Substitutions in a nanobody directed at sporulation protein YabP

Target, YabP from Bacillota: MEEKRPVSARPHQLTARGRRSASVTGVKDVLSFDEQEVMLETELGLLQVKGQEMKVKRVALESGEVDMEGQIDSLVYSDAGHYRKSGESFLKRMLK

Starting nanobody, numbered sequentially along the chain: DVQLVESGGGLVQAGGSLRLSCAASGFTFSGDIMYWGRQAPGKGREWVSGISRSGSFTAYASSVKGRFTISRDNAKNTLYLQMNNLKPEDTALYYCVKRVLLYDSDGNLIGIKDYWGQGTQVTVSS

In silico complex, binder last:
Amino acid sequence: MEEKRPVSARPHQLTARGRRSASVTGVKDVLSFDEQEVMLETELGLLQVKGQEMKVKRVALESGEVDMEGQIDSLVYSDAGHYRKSGESFLKRMLK
Amino acid sequence: DVQLVESGGGLVQAGGSLRLSCAASGFTFSGDIMYWGRQAPGKGREWVSGISRSGSFTAYASSVKGRFTISRDNAKNTLYLQMNNLKPEDTALYYCVKRVLLYDSDGNLIGIKDYWGQGTQVTVSS
Repeated sequence: MEEKRPVSARPHQLTARGRRSASVTGVKDVLSFDEQEVMLETELGLLQVKGQEMKVKRVALESGEVDMEGQIDSLVYSDAGHYRKSGESFLKRMLK
Repeated sequence: DVQLVESGGGLVQAGGSLRLSCAASGFTFSGDIMYWGRQAPGKGREWVSGISRSGSFTAYASSVKGRFTISRDNAKNTLYLQMNNLKPEDTALYYCVKRVLLYDSDGNLIGIKDYWGQGTQVTVSS
């Protein structure tokens, strides 16, 4: 459902510190999360962060920012063009 | 048909509490990530809180962390938002949202679809 907010003042950046935290800008949406994985849609593609004891510390999608913690094992980009995002406006929510 | 029906909104004084509920039907509730969104008068929609399929993992917008608690009861097909220490800036129409992730047989994400309820109004007076 995220209202489309263009990357306003911040291009995409990923900063990982000590394999214990990551800060991400240019985030369009938080696609999924659990203790082992956070998946984000960014302006430069899908970002999958895998690890242990993953937590999402902060979500500010109006400015495209997400902070997370955990024991980070991998950070992997893939192309966003491999999936379709179909959502509904208020007008369509009752039809589906 | 997917249906999401929010309830529990109302008028409350600052510092007060409300508990929102979202009754879900027409799908297997436990199979979906759920979240709450809200829309204040004259503003765009804001992501508020999300919860994993099992309920074991939660995340919160910084504006509500520490005050709001998301939970789910998969046996009752119900999503909850406990809102404590409410502030006038929490005034909004609150929506229950179902997110469906679609994968191919190789495990690649191939689609995302969001379904929205009609919302329940929360008004916090100063």

All structures and binding outcomes reported here come from computation, not from experiment.

Step 1. S56T, in CDR2, leaves computed binding about level. Ser56 only grazes target Glu35, whereas threonine forms a hydrogen bond to it. The new bond brings no clear benefit, and the starting design remains the template, the best design so far.

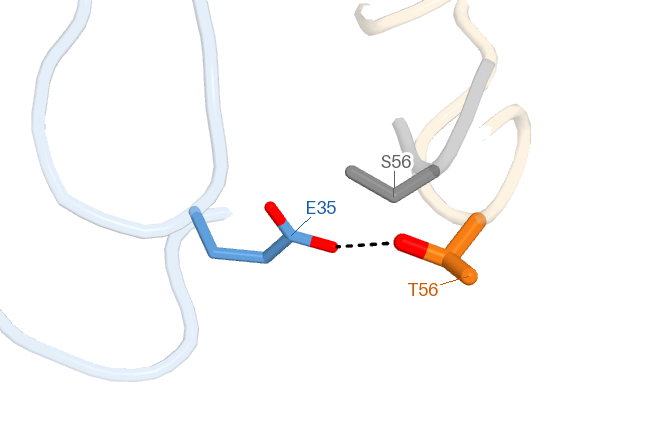
S56T beside target Glu35, with the old side chain gray, the new one orange and target residues blue. In every panel, a dashed line is a polar contact in that particular model; only those that persist from model to model count as bonds in the text.

Step 2. I33K+K113Y is predicted to bind more tightly. In CDR1, Ile33 rests against target Ser32, while lysine hydrogen-bonds to it, contacts Phe33 and forms a salt bridge with Asp34. In CDR3, Tyr113 keeps the contact with target Ser86 and adds Phe90. Charge pairing and aromatic packing could each contribute, and the pair becomes the template.

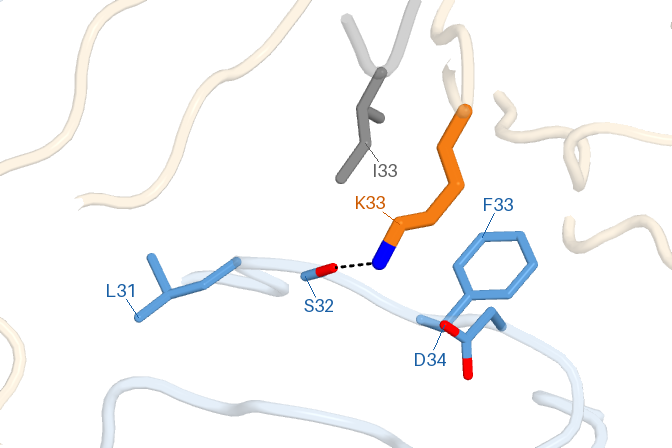
I33K with target Leu31, Ser32, Phe33 and Asp34.

Step 3. With G111R, in CDR3, predicted binding is essentially unchanged. Gly111 lightly contacts target Tyr83 and Arg84, and arginine adds only a marginal contact with Ser86. The long side chain appears tolerated but finds no firm partner, and it is not kept.

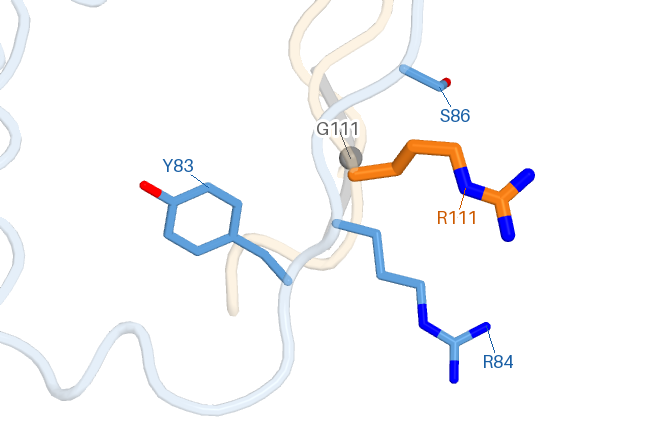
G111R with target Tyr83, Arg84 and Ser86.

Step 4. D114Y, in CDR3, is computed to be unfavorable. Asp114 has only faint contact with target Ser86 and Gly87, yet the tyrosine variant cannot be placed reliably on the target. Those contacts do not explain the loss, and aspartate stays.

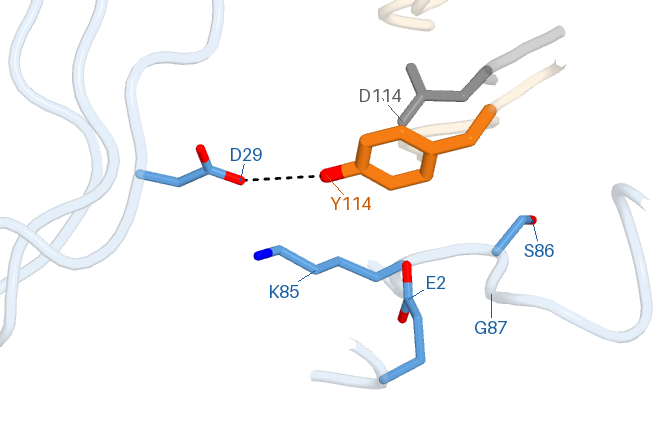
D114Y with target Glu2, Asp29, Lys85, Ser86 and Gly87.

Step 5. For L101F, in CDR3, the predicted effect is positive. Leu101 just reaches target Leu31 and Ser32, whereas phenylalanine lies against both and against Met39. The larger ring probably covers this mostly nonpolar patch more fully. The variant becomes the template, although binder Glu46 now sits near the like-charged target Glu62.

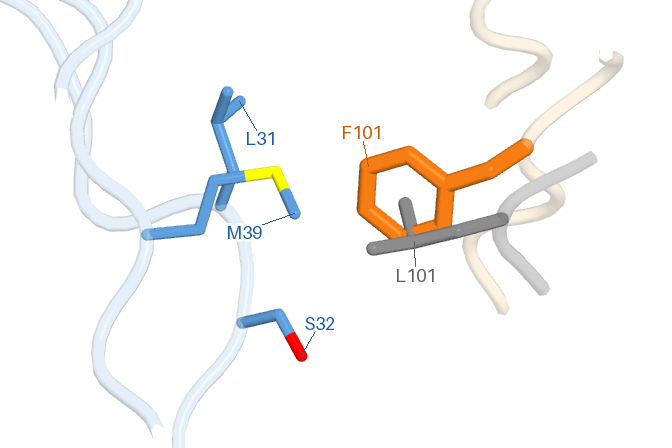
L101F with target Leu31, Ser32 and Met39.

Step 6. G50T, in CDR2, makes computed binding go down sharply. Gly50 sits at the edge of contact with target Phe33, and the threonine variant has no dependable binding mode. There may be no room here for a branched side chain, and glycine is retained.

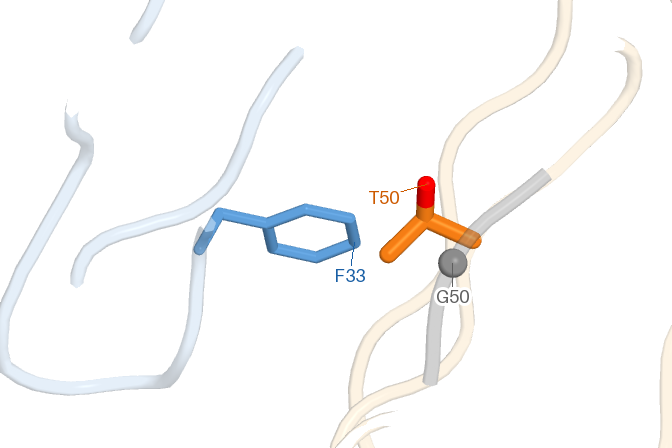
G50T beside target Phe33.

Step 7. D114R, in CDR3, is predicted to bind more weakly. In the current template, Asp114 forms a salt bridge with target Arg84. Arginine instead hydrogen-bonds to the backbone of target Met94, the nanobody shifts, and its Lys33 loses a hydrogen bond to the target Phe33 backbone. With step 4, this suggests that a small acidic residue fits better than a bulky one, and Asp114 stays.

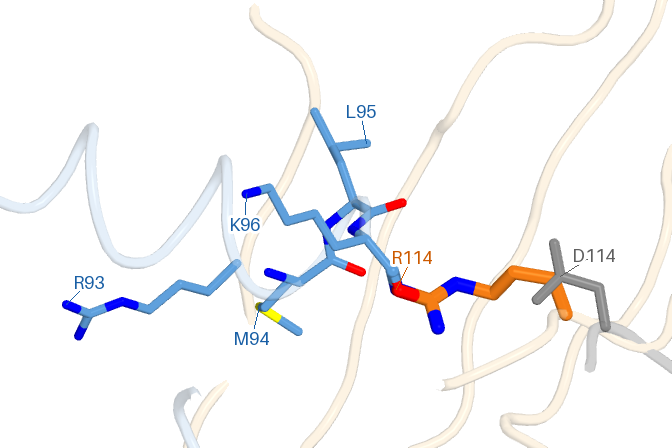
D114R with target Arg93, Met94, Leu95 and Lys96, the old binder laid onto the new pose.

Step 8. With F57W+I112M, predicted binding is weaker. In CDR2, tryptophan keeps the contacts of Phe57 with target Glu35, Met54 and Lys55 but loses Phe33 and Asp34. In CDR3, Met112 still meets target Leu31 but trades His82 for Lys85, and its backbone pairs with Ser86 instead of Tyr83. Either the reduced CDR2 contact or the altered pairing could be responsible, and neither substitution is kept.

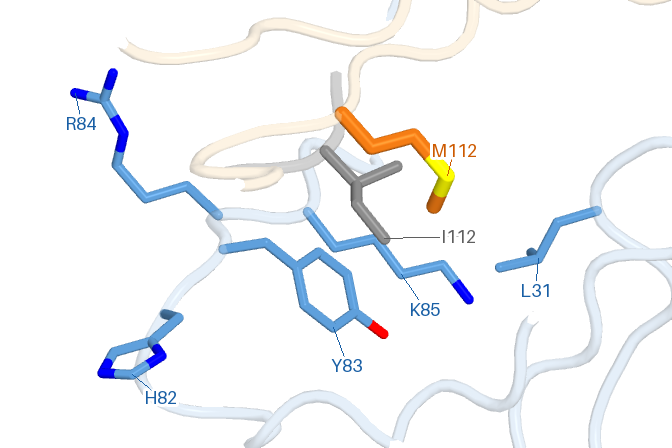
I112M with target Leu31, His82, Tyr83, Arg84 and Lys85.

Step 9. The predicted effect of R99T+I112L, both in CDR3, is negative. Arg99 forms a salt bridge with target Asp29, hydrogen-bonds to the Val30 backbone and leans on Leu31, while threonine only skims Leu31 and Arg84. Leu112 contacts target Leu46 and Arg84, giving up Leu31, His82 and the backbone pairing with Tyr83. Binder Lys33 gains a salt bridge with target Glu37, but it and binder Tyr35 lose hydrogen bonds to the target's Leu31–Phe33 stretch. The loss cannot be assigned to one substitution, and the template stands.

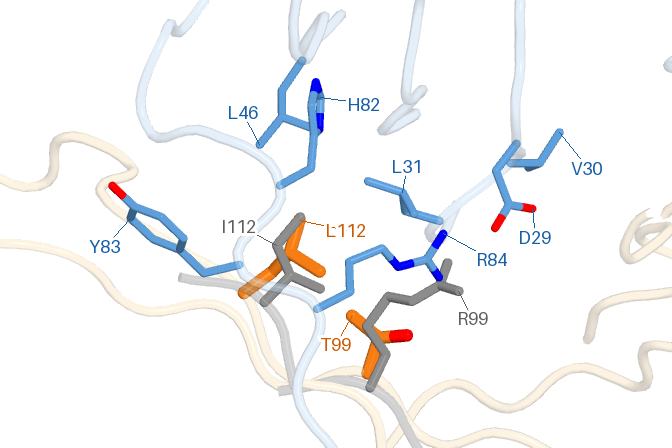
R99T+I112L with target Asp29, Val30, Leu31, Leu46, His82, Tyr83 and Arg84.

Step 10. Y113T, in CDR3, makes computed binding go down. Tyr113 now only brushes target Lys85, while threonine hydrogen-bonds to Ser86. The nanobody moves, gaining contacts with target Glu88, Ser89 and Phe90 but losing the bond from its Lys33 to the target Phe33 backbone. Tyrosine may help maintain the overall orientation, and it is retained.

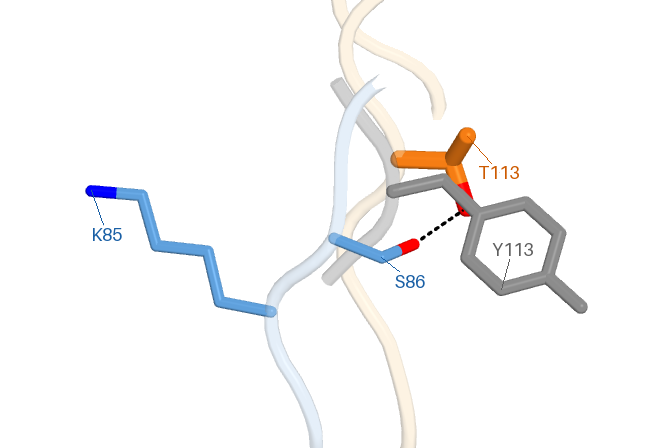
Y113T with target Lys85 and Ser86.

Step 11. R99E, in CDR3, is computed to be strongly unfavorable, and no trustworthy complex emerges. Glutamate would put a negative charge beside target Asp29 and cannot replace arginine as a hydrogen-bond donor to the Val30 backbone. These costs likely outweigh removing the repulsion between Arg99 and target Arg84, so arginine stays.

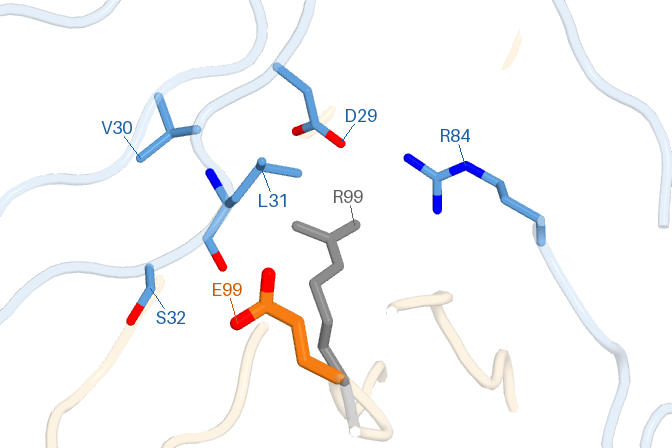
R99E with target Asp29, Val30, Leu31, Ser32 and Arg84, the variant laid onto the earlier design's pose.

Step 12. Y115I, in CDR3, is predicted to bind more weakly. Tyr115 lies against target Gly87 and Phe90, whereas isoleucine makes no lasting target contact and the nanobody repositions. A new contact between binder Ser62 and target Ala60 apparently does not make up for the ring, and the template is unchanged.

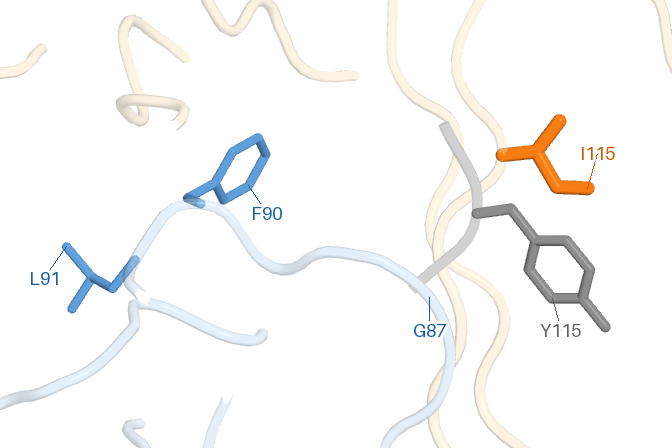
Y115I with target Gly87, Phe90 and Leu91.

Step 13. For A59Y, in CDR2, the predicted effect is strongly negative. The methyl group of Ala59 nestles against target Phe33 and Val56, and the tyrosine variant has no well-defined placement. The ring is probably too large for this hydrophobic spot, and alanine is kept.

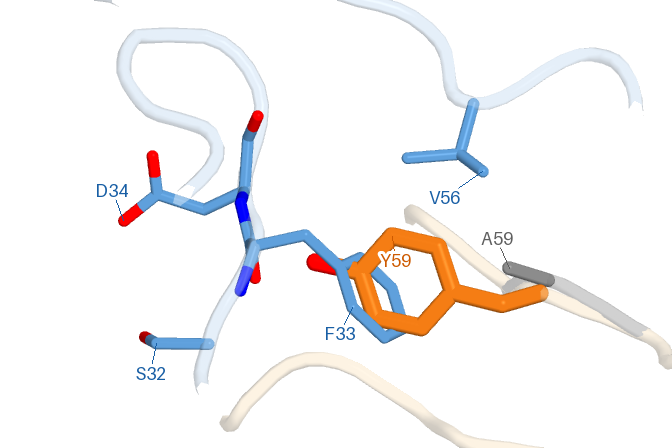
A59Y with target Ser32, Phe33, Asp34 and Val56, the variant laid onto the earlier design's pose.

Step 14. With R99L+F101L, both in CDR3, predicted binding is much weaker. Leu99 keeps contact with target Leu31 but loses the Asp29 salt bridge and the Val30 backbone bond. Leu101 reverses step 5, making only slight contact with target Ser32 and Met39. Binder Lys33 also loses its bond to the target Phe33 backbone, and binder Arg45 approaches the like-charged target Arg84. Steps 5 and 11 suggest that both substitutions contribute, and neither is adopted.

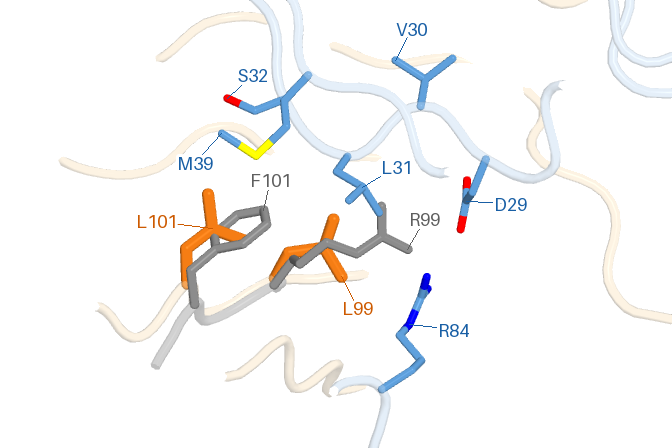
R99L+F101L with target Asp29, Val30, Leu31, Ser32, Met39 and Arg84.

Step 15. A59T+L109D makes computed binding go down steeply and leaves the complex uncertain. In CDR2, threonine would add bulk and polarity where Ala59 meets target Phe33 and Val56, consistent with the crowding inferred in step 13. In CDR3, aspartate would bring charge to where Leu109 lightly contacts the nonpolar target Leu46 and Ala80. The two effects cannot be separated, and the template stands.

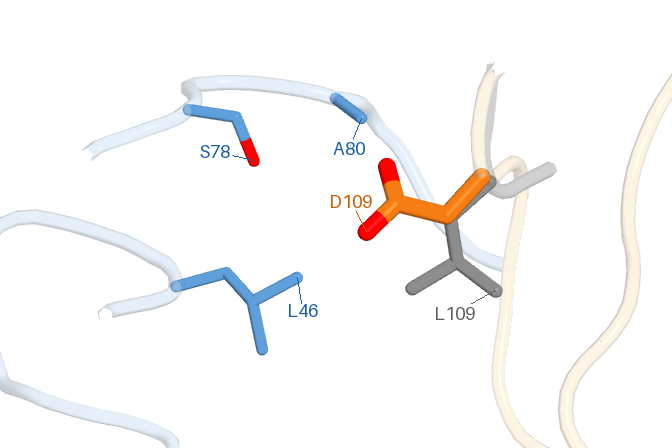
L109D with target Leu46, Ser78 and Ala80, the variant laid onto the earlier design's pose.

Step 16. S52T, in CDR2, is predicted to bind much more tightly. Ser52 has no persistent target contact, whereas threonine sits against target Phe33 and Asp34, probably because its extra methyl group fills a small gap. Binder Tyr113 also gains contact with target Glu88, and binder Glu46 is no longer close to target Glu62. The variant becomes the template.

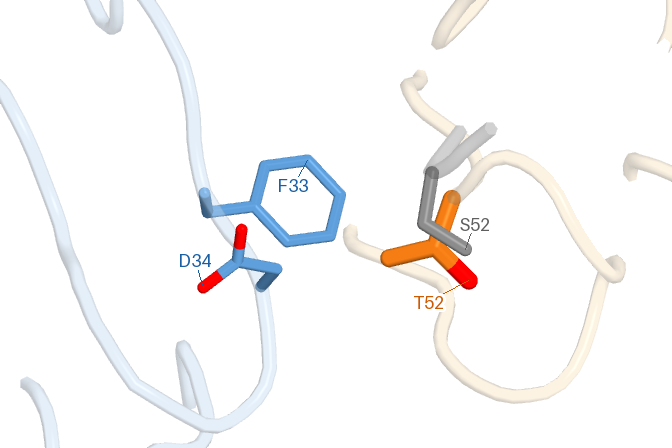
S52T with target Phe33 and Asp34.

The best design overall carries I33K+S52T+L101F+K113Y. It has a confidently modelled interface and is predicted to bind much more tightly than the starting nanobody.

Final sequence: DVQLVESGGGLVQAGGSLRLSCAASGFTFSGDKMYWGRQAPGKGREWVSGITRSGSFTAYASSVKGRFTISRDNAKNTLYLQMNNLKPEDTALYYCVKRVFLYDSDGNLIGIYDYWGQGTQVTVSS

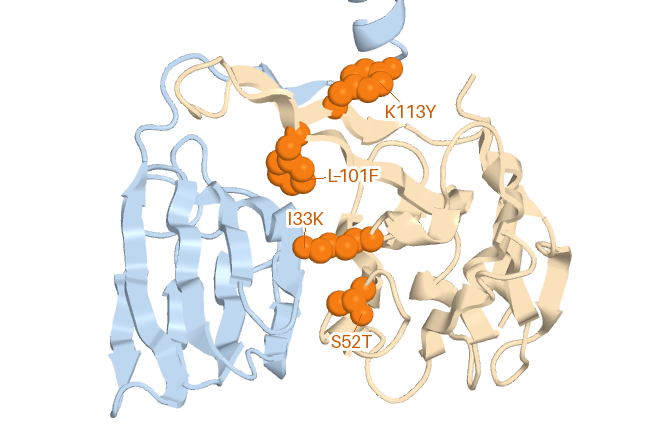
The whole final complex, with the target pale blue, the binder pale orange and side chains that differ from the start as orange spheres.

The predictions favor a binder that follows the target strand from Asp29 to Asp34 and pairs positive charge with the acid at each end: Arg99 with Asp29 and Lys33 with Asp34, although Lys33 is never tested alone. Between these, they favor an aromatic ring at binder position 101 over target Leu31 and Met39. Around target Phe33 they favor small binder residues, namely Gly50, Ala59 and Thr52, with Phe57 alongside.

In the final model, binder Ile110, Ile112 and Asp114 pair through their backbones with target Arg84 and Ser86, and framework Trp47 covers target Val30, Val59 and Leu61. In CDR3, the predictions favor aspartate at 114 and tyrosine at 113 and 115, while support for Leu109 and Ile112, as for Phe57 in CDR2, rests on paired substitutions. They argue against enlarging binder positions 50, 59 or 114, replacing Arg99, or removing the rings at 101, 113 and 115. An added hydrogen bond alone, as at position 56, does not ensure stronger predicted binding.